Q: The target is a DUF504 domain-containing protein from a Thermoplasmata archaeon: MKIKELINKLKWHPGYDFDRVRIWYISRGKQGNIDYIDGNDIKSIGEIFIETSKASIPYHRILRIEYNGKTIFERQEK

The starting binder is an 80-residue minibinder: MSKKEYKELLKELGELAKEKDNITPEEFLEKAKEILKNYPGINVDEIMEDVEEEIEDMGKLSIDALAKLIIFLVKEQYNQ

How does it sit on the target?

A: It binds through its third and fourth helices in the model. All structures here, and every gain, loss or tie, are computed rather than measured.

On helix 3, binder Asp50, Glu53, Glu54 and Asp57 gather around target His60, while Met58 rests against target Lys4 and Tyr59. On helix 4, binder Leu69 and Phe72 cover target Phe49 and Pro58, and Ala65 lies against target Glu47 and Ile48. Salt bridges link binder Asp50 and Glu76 to target Arg61, and binder Asp57 to target Arg75.

Q: Each mutant is built on the best design so far and compared with it. What happens with lysine in place of Leu69 and histidine in place of Phe72?

A: Predicted affinity falls sharply, and the binder has no reliable placement. Both original side chains cover target Phe49 and Pro58, and Phe72 also reaches target Ser56. Charged or polar groups probably suit this greasy patch poorly, though the two changes cannot be separated.

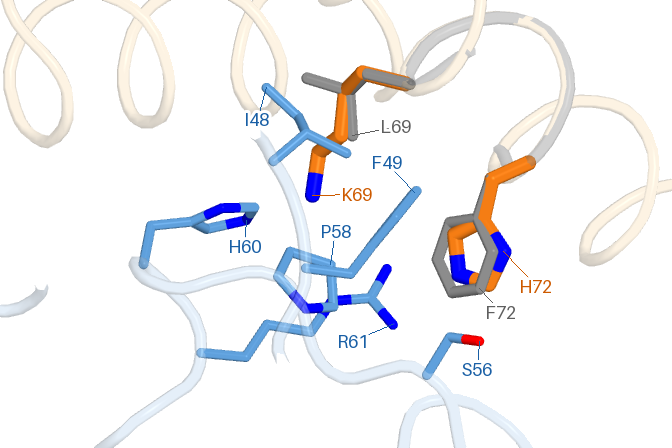
Lys69 and His72, overlaid on the earlier pose near target Phe49 and Pro58, with old side chains gray, new ones orange and target residues blue. Only one of the repeated predictions is pictured each time, with dashes for its possible hydrogen bonds; the discussion ignores those that don't recur across predictions.

Q: What about threonine in place of Lys68, with alanine in place of Phe72?

A: This mutant ranks far lower, with no dependable bound structure. Lys68 only grazes target Phe49, whereas Phe72 lies against target Phe49, Ser56 and Pro58. Shrinking that ring to a methyl group is the likelier cause.

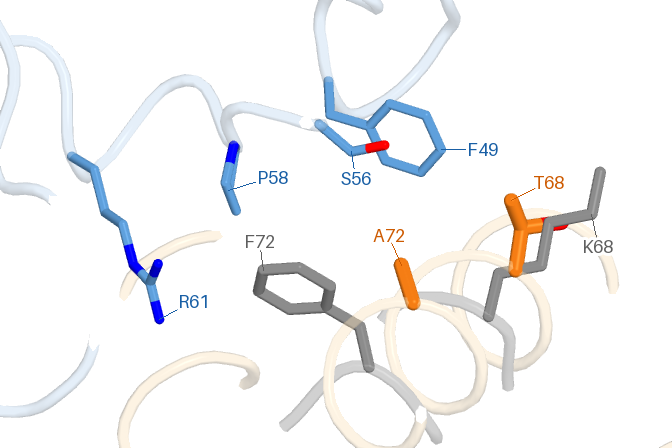
Thr68 and Ala72, shown with target Phe49, Ser56 and Pro58.

Q: And aspartate in place of Glu56, with isoleucine in place of Leu69?

A: The pair is predicted to bind more weakly. Either acid at 56 just brushes target Lys2. Ile69 keeps target Phe49 and Pro58 and adds Ile48, but binder Glu54 loses its packing against target Pro58 and Tyr59, suggesting that the helices settle differently.

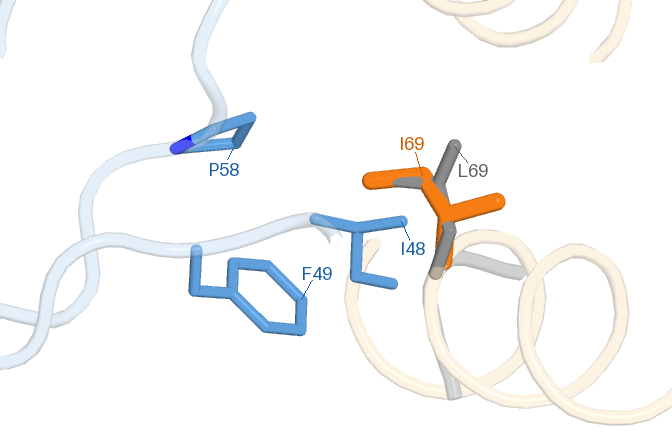
Isoleucine in place of Leu69, beside target Ile48, Phe49 and Pro58.

Q: How do leucine in place of Glu53 and phenylalanine in place of Glu54 fare?

A: Predicted affinity stays about level. Leu53 largely withdraws from target His60. Phe54 gives up the glutamate's hydrogen bonds to target Tyr59 and His60, but keeps its packing and extends it to target Ile48. Elsewhere, binder Glu46 gains a salt bridge to target Arg28, and binder Asp57 loses its hydrogen bond to the target His60 backbone. Gains and losses may cancel.

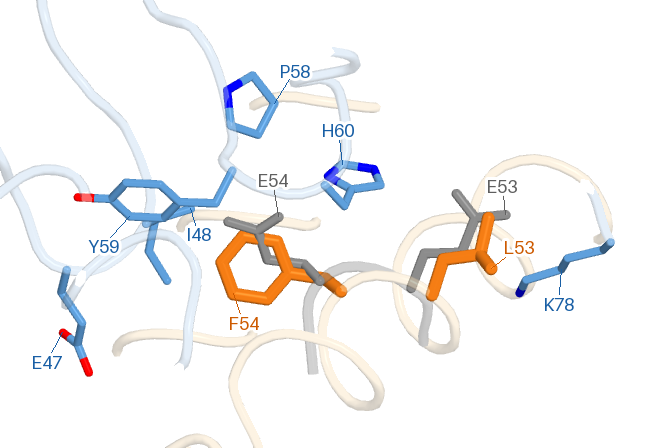
Leu53 and Phe54, shown with target Ile48, Pro58, Tyr59 and His60.

Q: What does tyrosine in place of Asp50 do?

A: It is predicted to destabilize the complex severely, leaving the binding position uncertain. Asp50 sits against target His60 and pairs with target Arg61. A neutral ring cannot form that salt bridge and may be too bulky here.

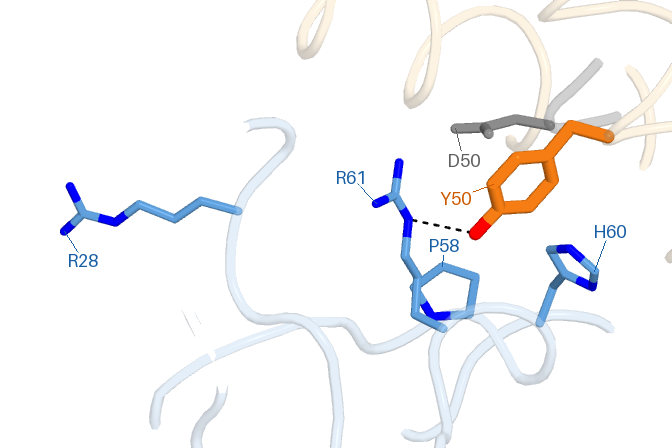
Tyrosine in place of Asp50, near target His60 and Arg61.

Q: Take isoleucine in place of Met58 and leucine in place of Phe72.

A: Together they rank much lower. Ile58 keeps target Tyr59 and trades target Lys4 for Ile48, while Leu72 touches the same target residues as the ring it replaces. The contacts do not explain so large a drop.

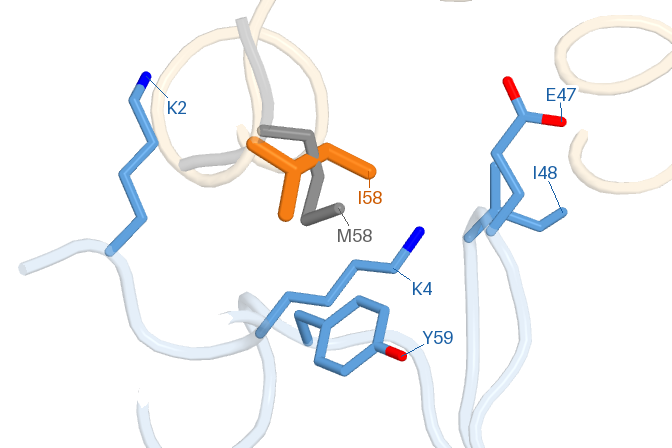
Isoleucine in place of Met58, with target Lys4, Ile48 and Tyr59.

Q: What comes of lysine in place of Glu76?

A: Predicted affinity falls steeply, and no trustworthy pose emerges. Glu76 lies against target Arg28 and forms a salt bridge with target Arg61. Reversing its charge probably turns attraction into repulsion beside both arginines.

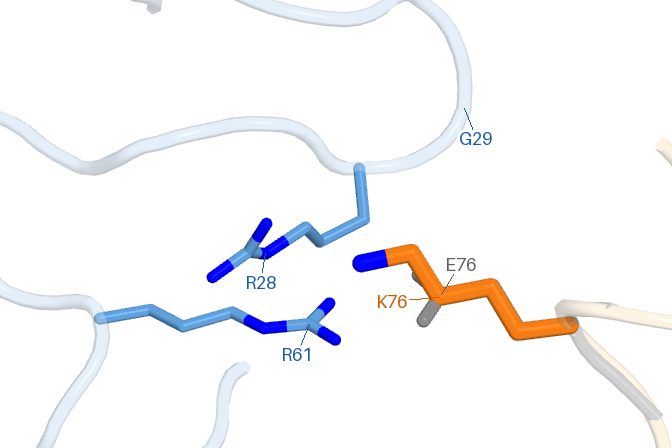
Lysine in place of Glu76, overlaid on the earlier pose near target Arg28 and Arg61.

Q: And glutamine in place of Glu56?

A: The ranking hardly moves. The glutamate only skims target Lys2, and the glutamine makes no lasting contact, so this charge appears dispensable.

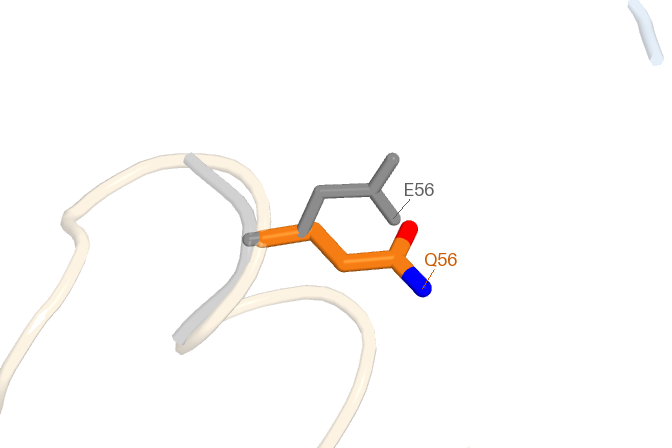
Glutamine in place of Glu56, with no target residue near enough to draw.

Q: What about isoleucine in place of Leu69 by itself?

A: It is predicted to bind more weakly. Ile69 still meets target Phe49 and Pro58, yet binder Glu54 again loses its packing on target Pro58 and Tyr59. This change is thus enough to produce a loss like that of the earlier pair with Asp56. Isoleucine branches closer to the backbone than leucine, which may disturb the fit.

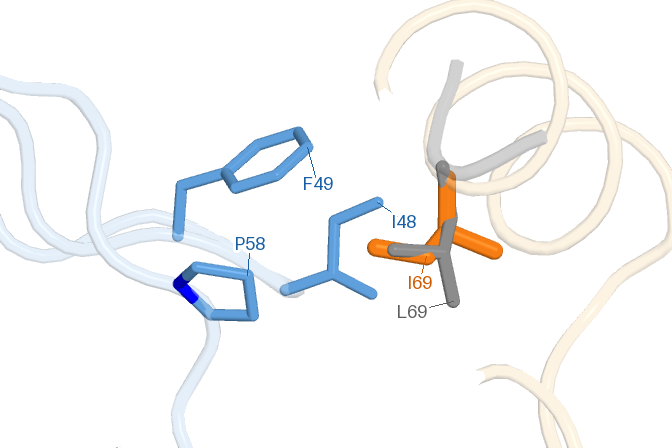
Ile69 as a single change, beside target Ile48, Phe49 and Pro58.

Q: Suppose the binder has aspartate in place of Leu73 and lysine in place of Glu76.

A: That mutant ranks far lower and cannot be placed with confidence. Leu73 only just reaches target Arg61, and an acid there evidently does not make up for losing the Glu76 salt bridge. Since Lys76 alone causes a large drop, this says little about Asp73 itself.

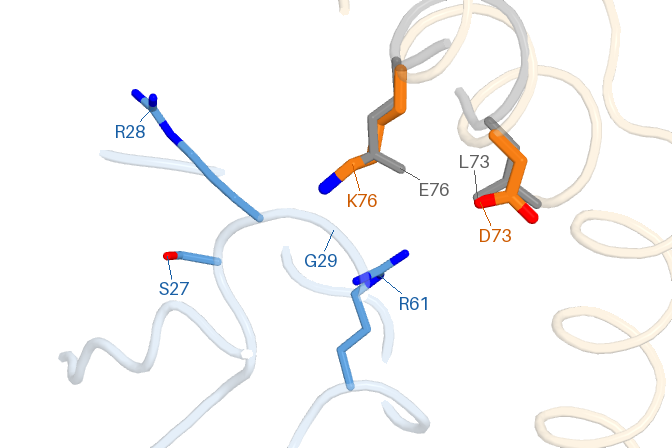
Asp73 and Lys76, shown with target Arg28 and Arg61.

Q: How does phenylalanine in place of Leu69 do?

A: Predicted affinity falls. The ring keeps target Phe49 and Pro58 and also reaches target Ile48 and His60, so touching more is not enough. Taken with isoleucine, this suggests that the site prefers leucine's particular shape.

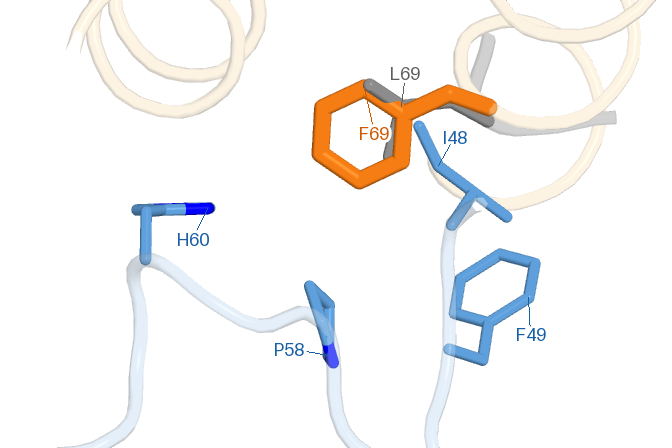
Phenylalanine in place of Leu69, among target Ile48, Phe49, Pro58 and His60.

Q: What of phenylalanine in place of Glu56 and serine in place of Asp57?

A: They are predicted to destabilize the complex. Phe56 finds no stable partner. Ser57 still touches target His60, but lacks the aspartate's hydrogen bond to that residue's backbone and its salt bridge to target Arg75. Those losses are the more plausible cause, since position 56 has so little contact.

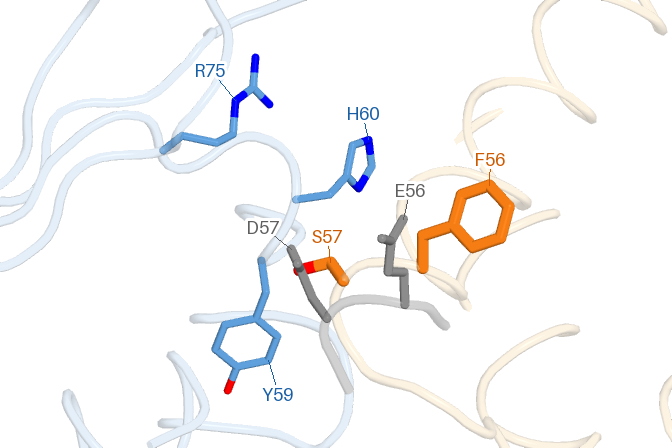
Phe56 and Ser57, shown with target Tyr59, His60 and Arg75.

Q: And leucine in place of Glu54, with asparagine in place of Ala65?

A: Predicted affinity rises, and this becomes the best design so far. Leu54 packs against target Ile48 and His60, giving up the glutamate's hydrogen bonds and its contact with target Pro58 and Tyr59. Asn65 stays on target Ile48 but leaves Glu47. Binder Asp50 gains a hydrogen bond to target His60, while binder Asp57, Met58 and Leu61 each lose a contact.

Burying leucine may cost less than stripping water from a glutamate. However, phenylalanine at 54 brought no gain in its own pairing, and neither change here is tested alone.

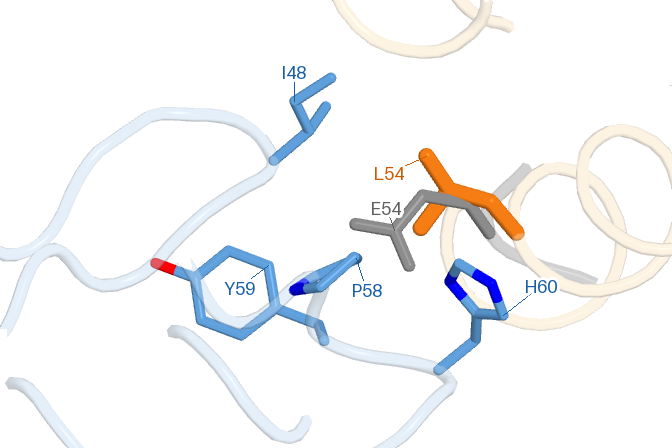
Leucine in place of Glu54, with target Ile48, Pro58, Tyr59 and His60.

Q: With Leu54 and Asn65 carried forward, what about phenylalanine in place of Lys68 and threonine in place of Leu69?

A: The mutant is predicted to bind far more weakly, with no convincing pose. Lys68 sits at the fringe of target Ile48 and Phe49, while Leu69 covers target Phe49 and Pro58. Small, polar threonine probably covers that patch badly, though the new ring could contribute to the loss.

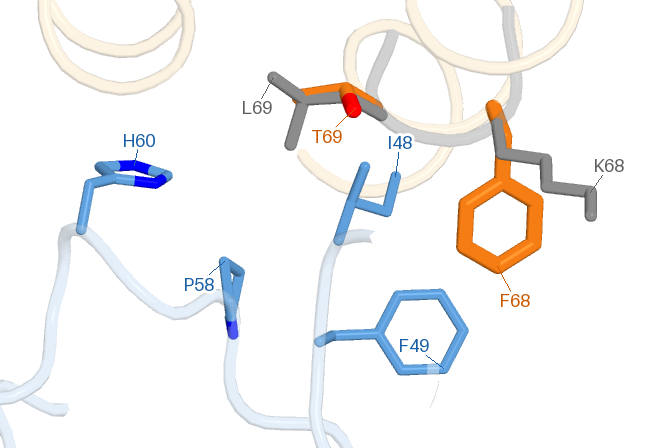
Phe68 and Thr69, shown with target Ile48, Phe49 and Pro58.

Q: What happens with glutamate in place of Asp50?

A: It ranks higher and is kept in the best design so far. Like aspartate, it packs against and hydrogen-bonds to target His60 and forms a salt bridge with target Arg61. Binder Phe72 loses touch with target Ser56. No new contact explains the gain, but the longer acid may reach its partners more comfortably, and glutamate generally suits helices better.

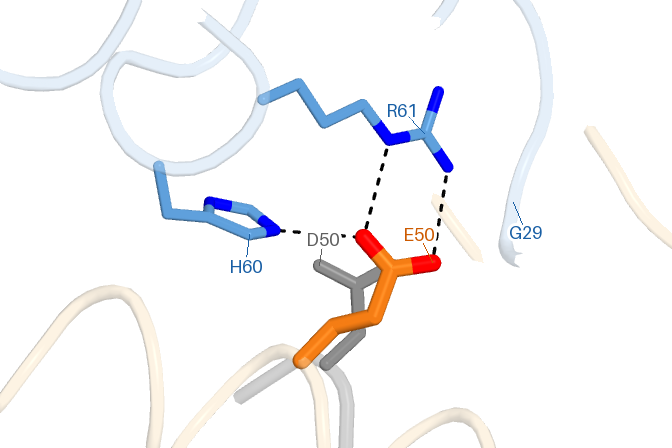
Glutamate in place of Asp50, beside target His60 and Arg61.

Q: Building on that design, what does arginine in place of Ile71 do?

A: Predicted affinity is essentially unchanged, so Ile71 stays. Neither side chain holds a contact with the target. Binder Asp57 regains its hydrogen bond to the target His60 backbone, without evident benefit.

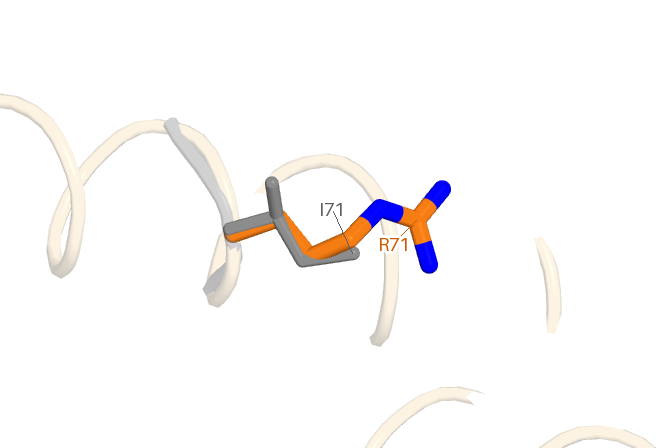
Arginine in place of Ile71, with no target residue within drawing range.

Q: How about alanine in place of Lys18 and leucine in place of Met58?

A: The mutant ranks about the same and is not kept. Position 18, on helix 1, stays clear of the target. Leu58 retains target Tyr59 and adds target Lys4 and Ile48, but loses the backbone hydrogen bond Met58 now makes to target Lys2. Binder Leu54 also reaches target Tyr59. It looks like an even exchange.

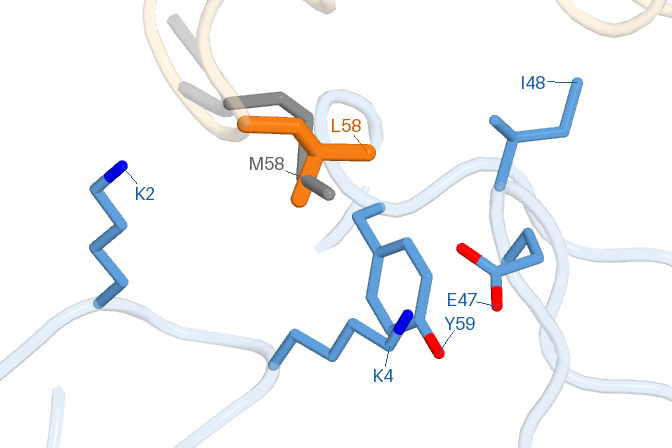
Leucine in place of Met58, with target Lys2, Lys4, Ile48 and Tyr59.

Q: And isoleucine in place of Phe72?

A: This is predicted to destabilize the complex greatly. Ile72 keeps target Phe49 but misses target Pro58, and binder Met58 comes off target Tyr59. Being hydrophobic seems insufficient: a broad, flat ring probably spans this patch best, consistent with every mutant that replaces Phe72.

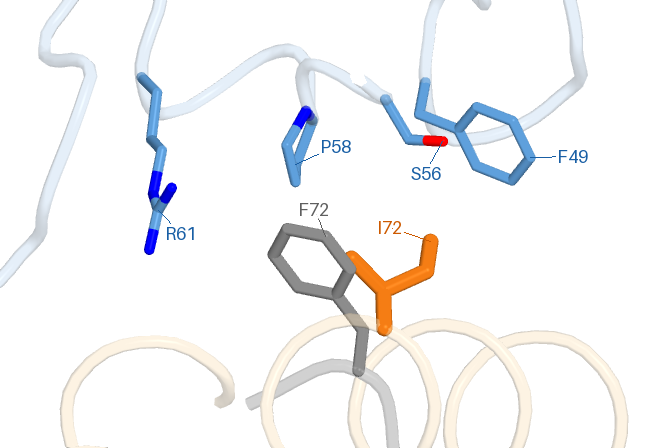
Isoleucine in place of Phe72, near target Phe49 and Pro58.

Q: Which design comes out best overall?

A: The one with glutamate in place of Asp50, leucine in place of Glu54 and asparagine in place of Ala65: MSKKEYKELLKELGELAKEKDNITPEEFLEKAKEILKNYPGINVDEIMEEVEELIEDMGKLSIDNLAKLIIFLVKEQYNQ

It ranks far higher than the start, with a confidently predicted interface. In this model, Asn65 also hydrogen-bonds to target Glu47, and Leu69 lies against target Pro58 and His60.

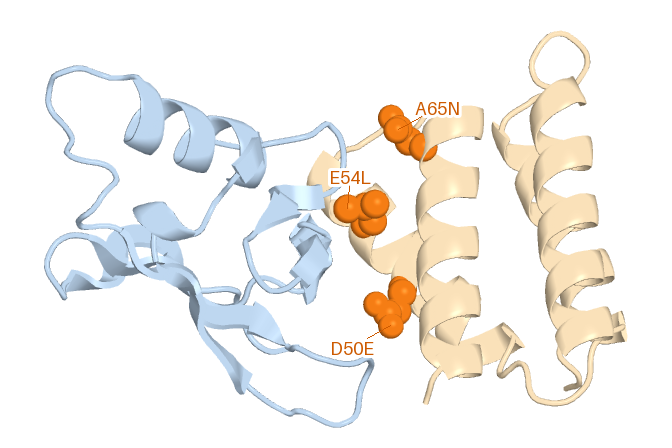
The whole final complex, with the target pale blue, the binder pale orange and side chains that differ from the start as orange spheres.

Q: So what does this target want from a binder?

A: The predictions favor a closely fitted hydrophobic center bordered by acids. On the binder, that means phenylalanine at 72 and leucine at 69 over the target's Phe49 and Pro58 patch. Glutamates at 50 and 76 pair with target Arg61, and aspartate at 57 probably helps through target Arg75. Leu54 and Asn65 are favored as a pair beside target Ile48, and methionine or leucine at 58 can cover target Tyr59.

Binder positions 18, 56 and 71 appear to matter little. The predictions argue against replacing the ring at 72, putting isoleucine or phenylalanine at 69, or swapping the acids facing target Arg61 for a bulky neutral or positive side chain.